# Nanobody substitutions against ribosomal RNA small subunit methyltransferase I from Bacteroidota

Target: MKNEIAVECLPGATAFVPALVNSGFPTDRFCFEGFLPVKKGRQTRYKTLATEERTIILYESPHRLLKTLDEMATYFGAERQISVSRELTKMFEETVRGTVTEVKTYFETHPLKGEFVICVGPL

Starting nanobody (both chains numbered sequentially): EVQLQASGGGLVQPGGSLRLSCAASGIIVSRTINSWYRQAPGKQREVVATIDLDGSTVYQDSVEGRFTISRDMAKNTVYLQMNSLKPEDTAVYFCNAITMRGDPRMYWGQGTQVTVSS

Co-folded model of the target and the binder:
Amino acid sequence: MKNEIAVECLPGATAFVPALVNSGFPTDRFCFEGFLPVKKGRQTRYKTLATEERTIILYESPHRLLKTLDEMATYFGAERQISVSRELTKMFEETVRGTVTEVKTYFETHPLKGEFVICVGPL
Amino acid sequence: EVQLQASGGGLVQPGGSLRLSCAASGIIVSRTINSWYRQAPGKQREVVATIDLDGSTVYQDSVEGRFTISRDMAKNTVYLQMNSLKPEDTAVYFCNAITMRGDPRMYWGQGTQVTVSS
């Protein structure tokens, strides 16, 4: 599993483990997506994921986080429960939980430094 | 059926050592991502150590240098060697395993109590 990851530019290979546990969502089954496509195929992937019943795990970068949260409000719904965990070192510094809208509002007024793991709550 | 059986907890004095064991059945520990978590009274559950498929490890800062996570393939068991124990290490310790092949799943073991008391 931990392979092909570029040095220092990505969350640690197992970063999703504590992120999922910290999300408060069921941990027993999940859909691990990693990074969404940047452009081509991104809409199609969102539409597919909108029907996913399990907790979805996504990775995201600081410069795309707010845009991704906007898109998630469109495709998954503004009231969809999520968590976002921020990793500055080998351990998470914070986890923010709430609706897509609440979490986006939080990150509009807080630093966007580090790497992010997004957990989208199950349907 | 997957089962994880955690054991090895107990009462120990500060500076002492314990080795926790997580015996697995229904899965092969070399093919899972394994972690130890702990939860102290009145505190949130926190990750202590993780060992990835390739054997690489990550530790919580407060235990790095004192705790070691490892696997024994012959016994299909994951260990947490805890040295230089401190009162703040007092907690219920849980092991888990993640299978990534097919549908990803996370499995939890029962807790084992560790008490570090002077």
């Amino acid at each position: 599993m931990k392979n092909e990851i570029a040095v220092e530019c990505l969350p640690g290979a197992t970063a999703f483990v504590p992120a999922l546990v910290n999300s408060g969502f069921p941990t027993d089954r999940f859909c691990f997506e990693g990074f969404l496509p940047v452009k081509k195929g991104r809409q199609t992937r969102y539409k597919t994921l909108a029907t996913e019943e399990r907790t979805i795990i996504l990775y995201e970068s600081p410069h795309r986080l707010l845009k991704t949260l906007d898109e998630m409000a469109t495709y998954f719904g503004a009231e969809r429960q999520i968590s976002v965990s921020r990793e500055l070192t080998k351990m998470f510094e914070e986890t923010v939980r709430g609706t897509v809208t609440e979490v986006k509002t939080y990150f509009e007024t807080h630093p966007l430094k580090g790497e992010f793991v997004i957990c989208v709550g199950p349907l | 059926e997957v089962q994880l059986q955690a054991s090895g907890g107990g009462l120990v004095q500060p500076g002492g050592s314990l080795r926790l064991s997580c015996a697995a059945s229904g899965i092969i520990v070399s093919r899972t991502i394994n972690s130890w978590y702990r939860q102290a009274p009145g505190k949130q559950r926190e990750v202590v150590a993780t060992i990835d498929l390739d054997g690489s490890t990550v530790y919580q800062d407060s235990v790095e240098g004192r705790f070691t996570i490892s696997r024994d393939m012959a016994k299909n068991t994951v260990y947490l060697q805890m040295n230089s124990l401190k009162p703040e290490d007092t907690a219920v310790y849980f092991c888990n395993a993640i299978t990534m092949r097919g549908d990803p799943r996370m499995y939890w073991g029962q807790g084992t109590q560790v008490t570090v008391s002077s």

All structures and effects described here are computed predictions, not measurements.

## Ile98→Val

Q: Binder Ile98, in CDR3, packs against target Phe16, Val17 and Phe30. What does valine do here?

A: It is predicted to stabilize the complex and becomes the template. Val98 keeps all three partners, and binder Val58 now reaches target Met91. The shorter side chain may let the nanobody settle more comfortably against this hydrophobic patch.

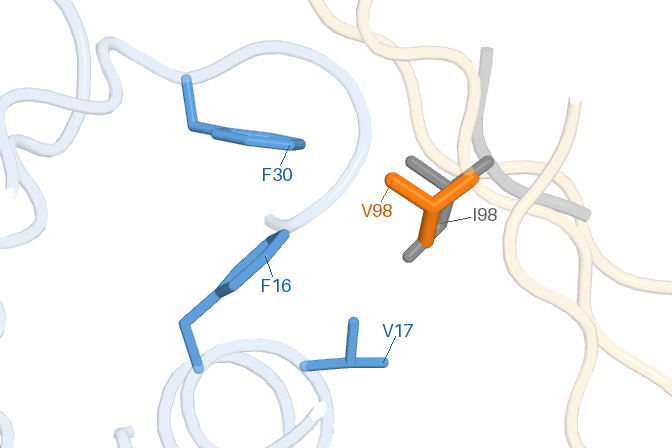
Ile98→Val beside target Phe16, Val17 and Phe30, with the old side chain gray, the new one orange and target residues blue. In every panel, a dashed line is a polar contact in that particular model; the description keeps to bonds found in a majority of the models.

## Arg105→Glu + Met106→His

Q: In CDR3, Arg105 rests against target Arg29 despite their like charges. Met106 packs on target Val21 and Thr27 and shares a backbone hydrogen bond with Asp28. How do glutamate and histidine fare?

A: Predicted binding is greatly reduced, and no reliable pose emerges. Glutamate could in principle pair with target Arg29, but any benefit may be outweighed by losing methionine's packing.

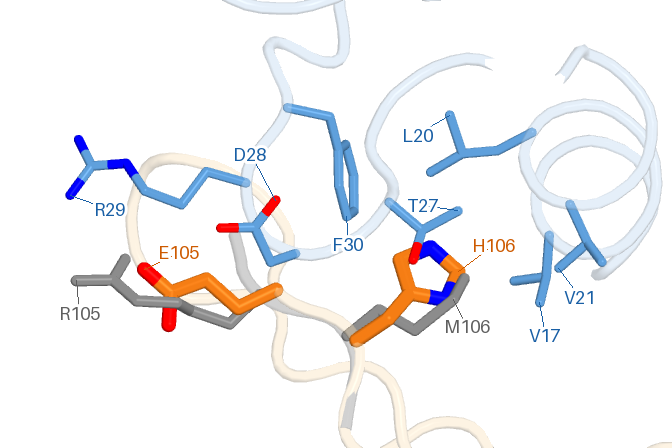
Arg105→Glu + Met106→His laid onto the template's pose, near target Val21, Thr27 and Arg29.

## Ile33→Arg + Tyr59→Leu + Met106→Val

Q: Ile33 in CDR1 touches target Phe16 and Val17, Tyr59 in CDR2 grazes target Met91, and Met106 lies on target Val21 and Thr27. What follows from replacing all three?

A: The variant is predicted to destabilize the complex severely. The nanobody docks differently: Arg33 hydrogen-bonds to the backbone of target Leu36, packs on Val38 and approaches the like-charged Arg64. Val106 meets target Glu115, while Leu59 has no lasting partner. Disturbing two hydrophobic anchors probably undermines the original pose.

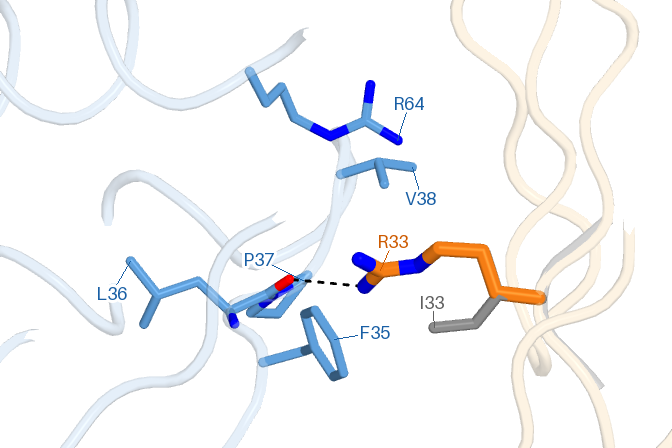
Ile33→Arg near target Leu36, Val38 and Arg64, with the old binder laid onto the new pose.

## Tyr59→Pro + Pro104→Gly + Arg105→Lys

Q: Tyr59 skims target Met91, while CDR3 residues Pro104 and Arg105 lie on target Phe30 and Arg29, respectively. What do these substitutions do?

A: Predicted binding is sharply reduced, with no dependable pose. Proline may distort the strand at position 59 while glycine loosens CDR3, but their effects cannot be separated here.

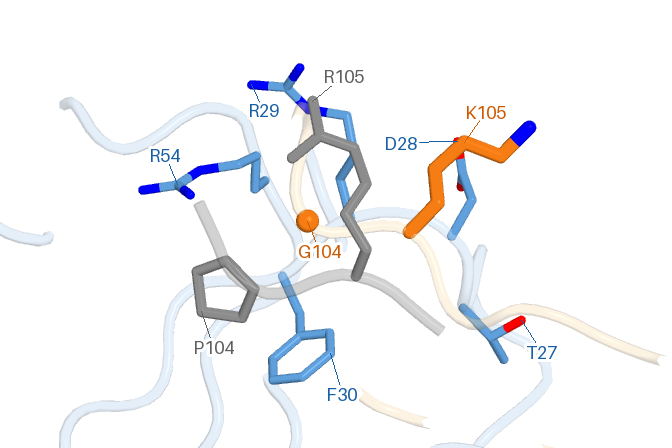
Pro104→Gly + Arg105→Lys laid onto the template's pose, near target Arg29 and Phe30.

## Ile28→Thr + Asp52→Ala

Q: Ile28 in CDR1 has no steady partner, and Asp52 in CDR2 packs on target Thr14. How does this pair compare?

A: Predicted binding is improved, making this the new template. Thr28 stays clear of the target, and Ala52 only brushes target Thr14. Removing an unpaired charge from the interface may help, though neither substitution is tested alone.

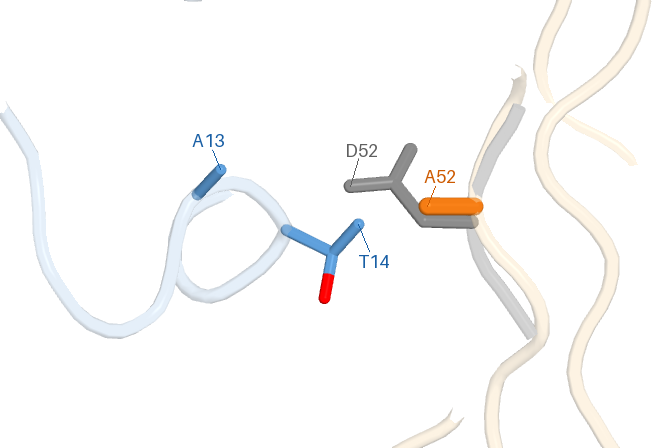
Asp52→Ala beside target Ala13 and Thr14.

## Asp54→Gly + Val58→Gln + Arg105→His

Q: In CDR2, Asp54 makes no steady contact and Val58 packs on target Lys90. Arg105 adjoins target Arg29. What is the combined effect?

A: The variant is predicted to destabilize the complex. His105 still packs on target Arg29, without the charge conflict, but Gln58 only grazes target Thr14, Lys90 and Met91. Gly54 touches nothing consistently. Looser CDR2 packing may contribute.

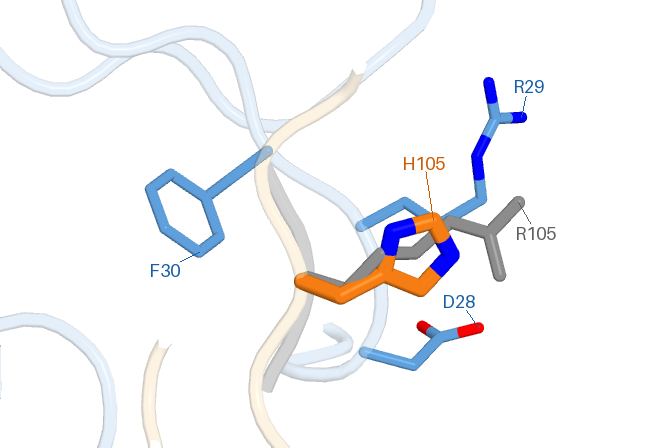
Arg105→His beside target Asp28, Arg29 and Phe30.

## Ile33→Met + Asp54→His

Q: Ile33 packs against target Thr14 and Phe16, while Asp54 has no regular partner. What happens with methionine and histidine?

A: Predicted binding is reduced. Met33 keeps both partners and His54 gains none, so the contacts do not explain the loss. Flexible methionine may fit less snugly than branched isoleucine.

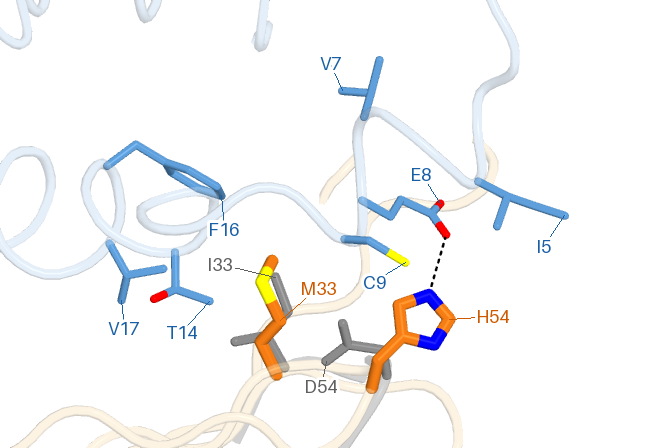
Ile33→Met + Asp54→His, with target residues including Thr14, Phe16 and Val17.

## Val98→Thr + Arg105→Asn

Q: Val98 sits against target Phe16, Val17 and Phe30, and Arg105 against target Arg29. How do two neutral polar residues perform?

A: They are predicted to destabilize the complex strongly. Thr98 keeps valine's partners. Asn105 packs on target Asp28 and hydrogen-bonds to its backbone, while the backbone bond of binder Met106 moves from target Asp28 to Thr27. Both a hydroxyl in the hydrophobic patch and the shifted loop could be costly.

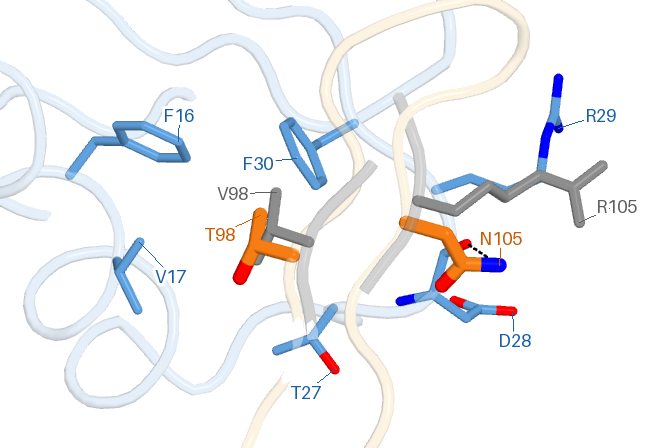
Val98→Thr + Arg105→Asn near target Phe16, Val17, Asp28 and Phe30.

## Met106→His

Q: In the current template, Met106 packs on target Val17, Leu20, Val21 and Thr27, with a backbone hydrogen bond to Asp28. What does histidine do on its own?

A: Predicted binding is greatly reduced, and the nanobody has no convincing placement. A rigid, polar ring probably cannot follow this largely hydrophobic surface as methionine does. This substitution could by itself account for the earlier result with Arg105→Glu.

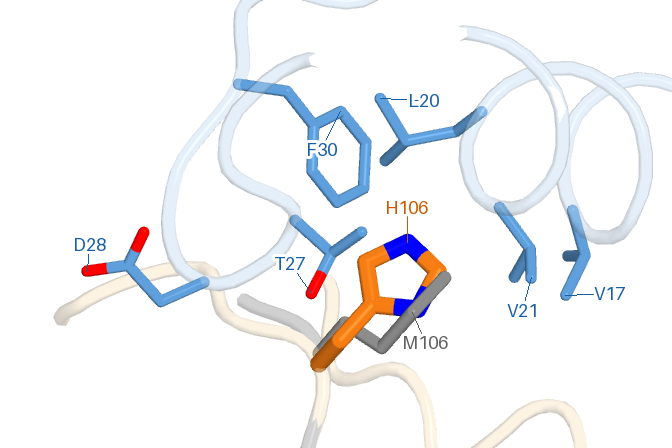
Met106→His laid onto the template's pose, near target Val17, Leu20, Val21 and Thr27.

## Tyr59→Trp + Arg105→Lys

Q: Tyr59 now grazes target Lys90, and Arg105 packs on target Arg29. What comes of two conservative exchanges?

A: Together they are predicted to destabilize the complex. Trp59 finds no steady partner, and Lys105 only skims target Asp28, Arg29 and Phe30. Lysine keeps the positive charge but may lack the packing offered by arginine's flat end group.

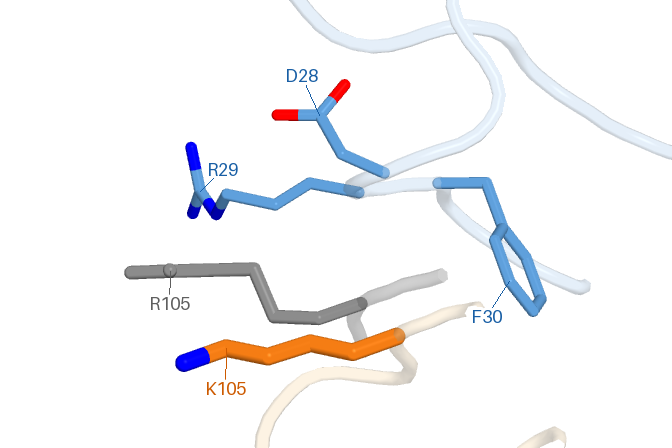
Arg105→Lys beside target Asp28, Arg29 and Phe30.

## Ser35→Arg + Asn96→Phe

Q: Ser35 in CDR1 and Asn96 in CDR3 each lightly touch target Val17. What do larger side chains do?

A: A large reduction in binding is predicted, with no trustworthy pose. The small residues probably leave room for the target helix carrying Val17, which arginine and phenylalanine would crowd.

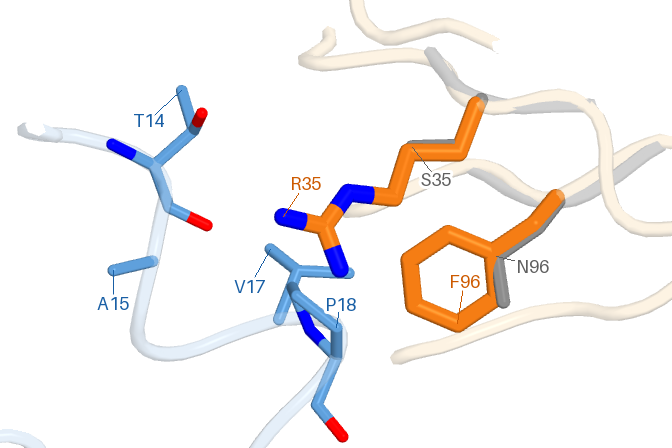
Ser35→Arg + Asn96→Phe laid onto the template's pose, near target Val17 and Pro18.

## Ser35→Gln + Val98→Lys + Asp103→Pro

Q: Ser35 borders target Val17, and Val98 packs on target Phe16, Val17 and Phe30. Asp103 in CDR3 forms salt bridges with target Arg29 and Arg54. How does this variant fare?

A: It is predicted to destabilize the complex severely and yields no reliable pose. Lysine would bring charge into the hydrophobic patch, proline cannot form salt bridges, and glutamine adds bulk. Any of these could contribute.

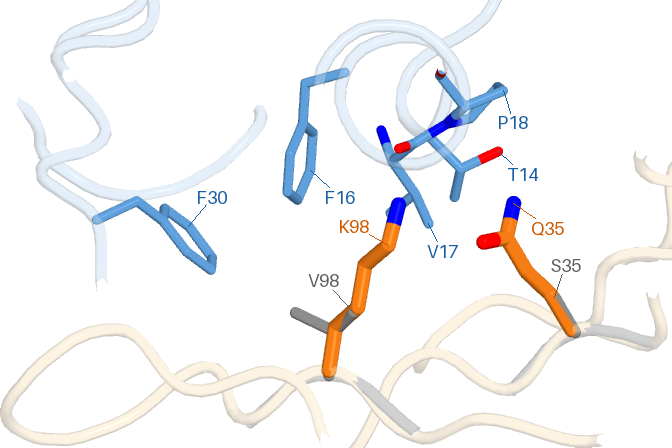
Val98→Lys + Ser35→Gln laid onto the template's pose, near target Phe16, Val17 and Phe30.

## Arg31→Lys + Asn34→Leu + Arg101→Gly

Q: Arg31 and Asn34 in CDR1 and Arg101 in CDR3 all lack steady target contacts. What is the effect of changing them?

A: Predicted binding is improved, and this variant becomes the template. None of the new residues engages the target, and binder Met106 loses its contact with target Val17, so contacts do not explain the gain. Loop shape or lower positive charge might matter.

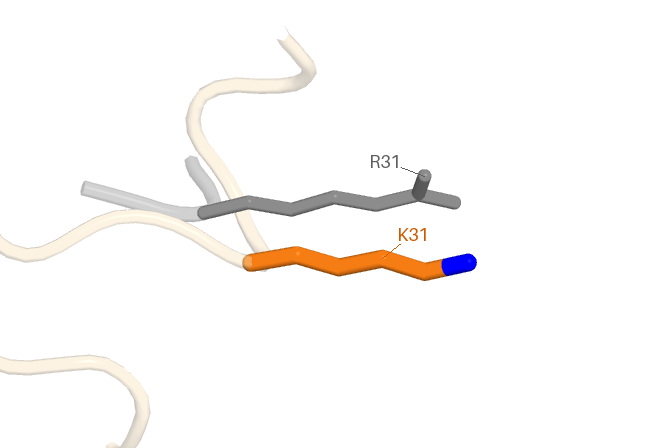
Arg31→Lys, with no target residue close enough to be drawn.

## Ile33→Leu

Q: In this template, Ile33 packs on target Thr14, Phe16 and Val17. How does its isomer compare?

A: Leucine is predicted to destabilize the complex. It retains target Thr14 and Phe16 but loses Val17. With size and hydrophobicity essentially the same, isoleucine's branching near the backbone appears to be what suits this site.

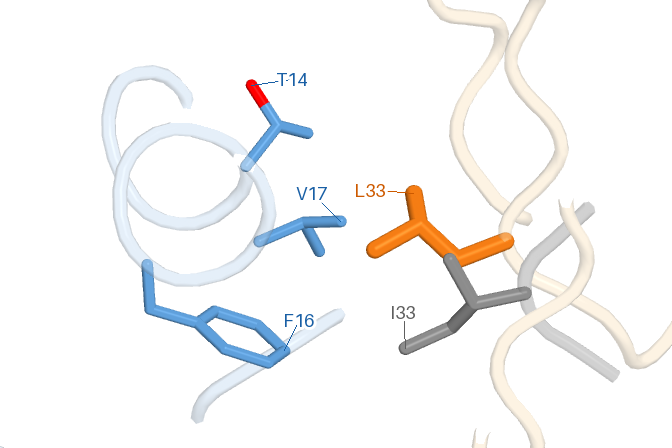
Ile33→Leu beside target Thr14, Phe16 and Val17.

## Ile33→Trp + Ala52→Ile

Q: Ile33 contacts target Thr14, Phe16 and Val17, while Ala52 just reaches Thr14. What does added hydrophobic bulk do?

A: Predicted binding is greatly reduced. Trp33 keeps those partners, adds target Val7 and Glu8, and hydrogen-bonds to the latter's backbone. Ile52 packs on target Cys9, Leu10 and Pro11. Binder Ser56 also gains target Pro11, and binder Asp61 forms a salt bridge with target Lys90. However, binder Thr50 loses target Thr14 and binder Val98 loses target Phe16, suggesting that the bulk disturbs the central packing.

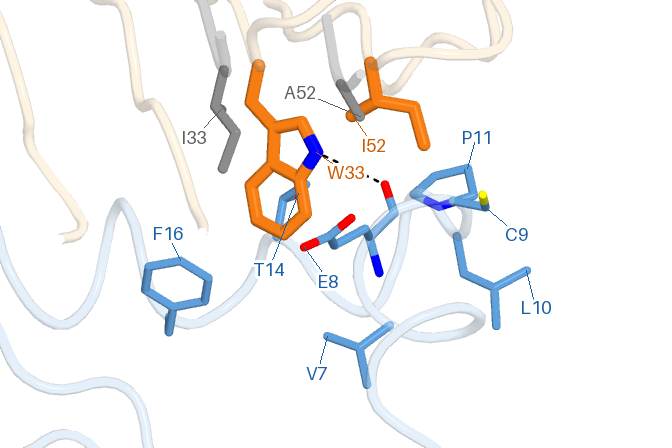
Ile33→Trp + Ala52→Ile near target Glu8, Pro11, Thr14 and Phe16.

## Ile33→Tyr + Ala52→Leu

Q: With Ile33 on target Thr14, Phe16 and Val17, and Ala52 at the edge of Thr14, how do tyrosine and leucine perform?

A: The pair is predicted to destabilize the complex strongly. Both pack only on target Thr14, so position 33 loses Phe16 and Val17. The larger side chains may hold CDR1 away from the hydrophobic patch.

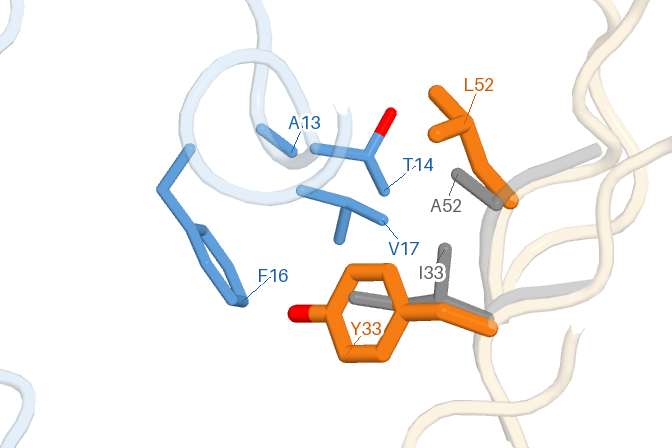
Ile33→Tyr + Ala52→Leu near target Thr14, Phe16 and Val17.

## Pro104→Gly

Q: Binder Pro104 packs on target Phe30. What does glycine alone do?

A: Predicted binding is reduced. Gly104 forms a backbone hydrogen bond with target Phe30, which apparently does not repay the loss of proline's packing and rigidity. The loss is smaller than in the earlier variant that included this substitution, though the templates differ.

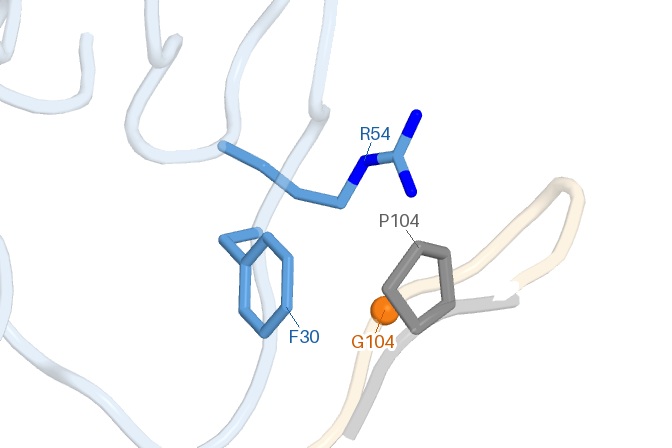
Pro104→Gly beside target Phe30 and Arg54.

## Tyr59→Phe + Met100→Lys

Q: Tyr59 brushes target Lys90, and Met100 in CDR3 packs on target Phe16, Phe30 and Phe32. What happens when both change?

A: The variant is predicted to destabilize the complex. Phe59 lightly touches target Lys90 and Met91, while Lys100 keeps only a glancing contact with target Phe32. Losing methionine from the aromatic cluster is the likelier cause.

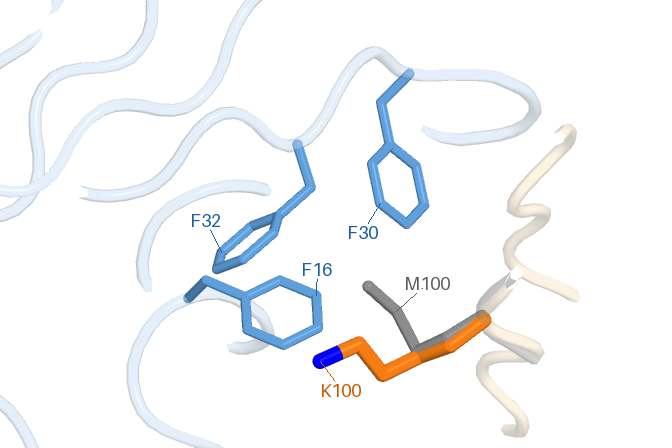
Met100→Lys beside target Phe16, Phe30 and Phe32.

## The final design

The best design carries Ile28→Thr + Arg31→Lys + Asn34→Leu + Asp52→Ala + Ile98→Val + Arg101→Gly. Its predicted binding is greatly improved over the start, with moderate confidence in the modelled interface.

Final sequence: EVQLQASGGGLVQPGGSLRLSCAASGITVSKTILSWYRQAPGKQREVVATIALDGSTVYQDSVEGRFTISRDMAKNTVYLQMNSLKPEDTAVYFCNAVTMGGDPRMYWGQGTQVTVSS

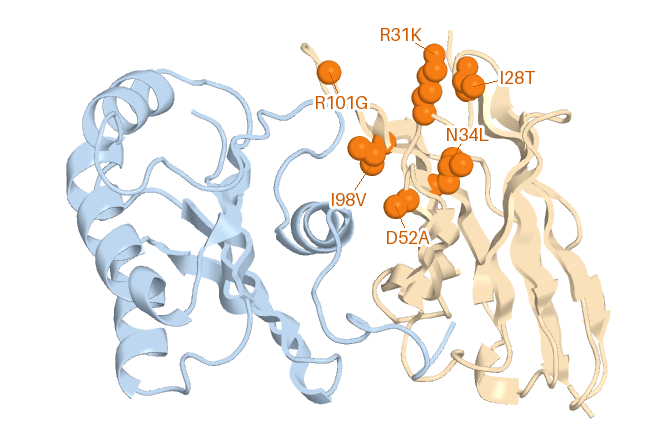
The final complex, with the target pale blue, the binder pale orange and side chains that differ from the start as orange spheres.

## What this target wants

The predictions favor closely fitted hydrophobic side chains. Binder Ile33 and Val98 cover target Phe16 and Val17, Met100 and Pro104 meet the aromatic patch around target Phe30, and Met106 spans target Leu20, Val21 and Thr27 while bonding to Asp28 through its backbone. Single substitutions support the choices at 33, 98, 104 and 106. Framework Tyr37, Val47 and Trp108 add packing on target Pro18 and Val21.

At the rim, the favored design keeps Asp103 paired with target Arg29. It also keeps Arg105 despite the like charge, although replacements there were only tried in combination.

The predictions disfavor polar or charged residues at binder positions 98, 100 and 106, and extra bulk at 33, 35, 52 and 96, though most of this evidence comes from combined substitutions. New contacts are best sought without disturbing the central hydrophobic packing.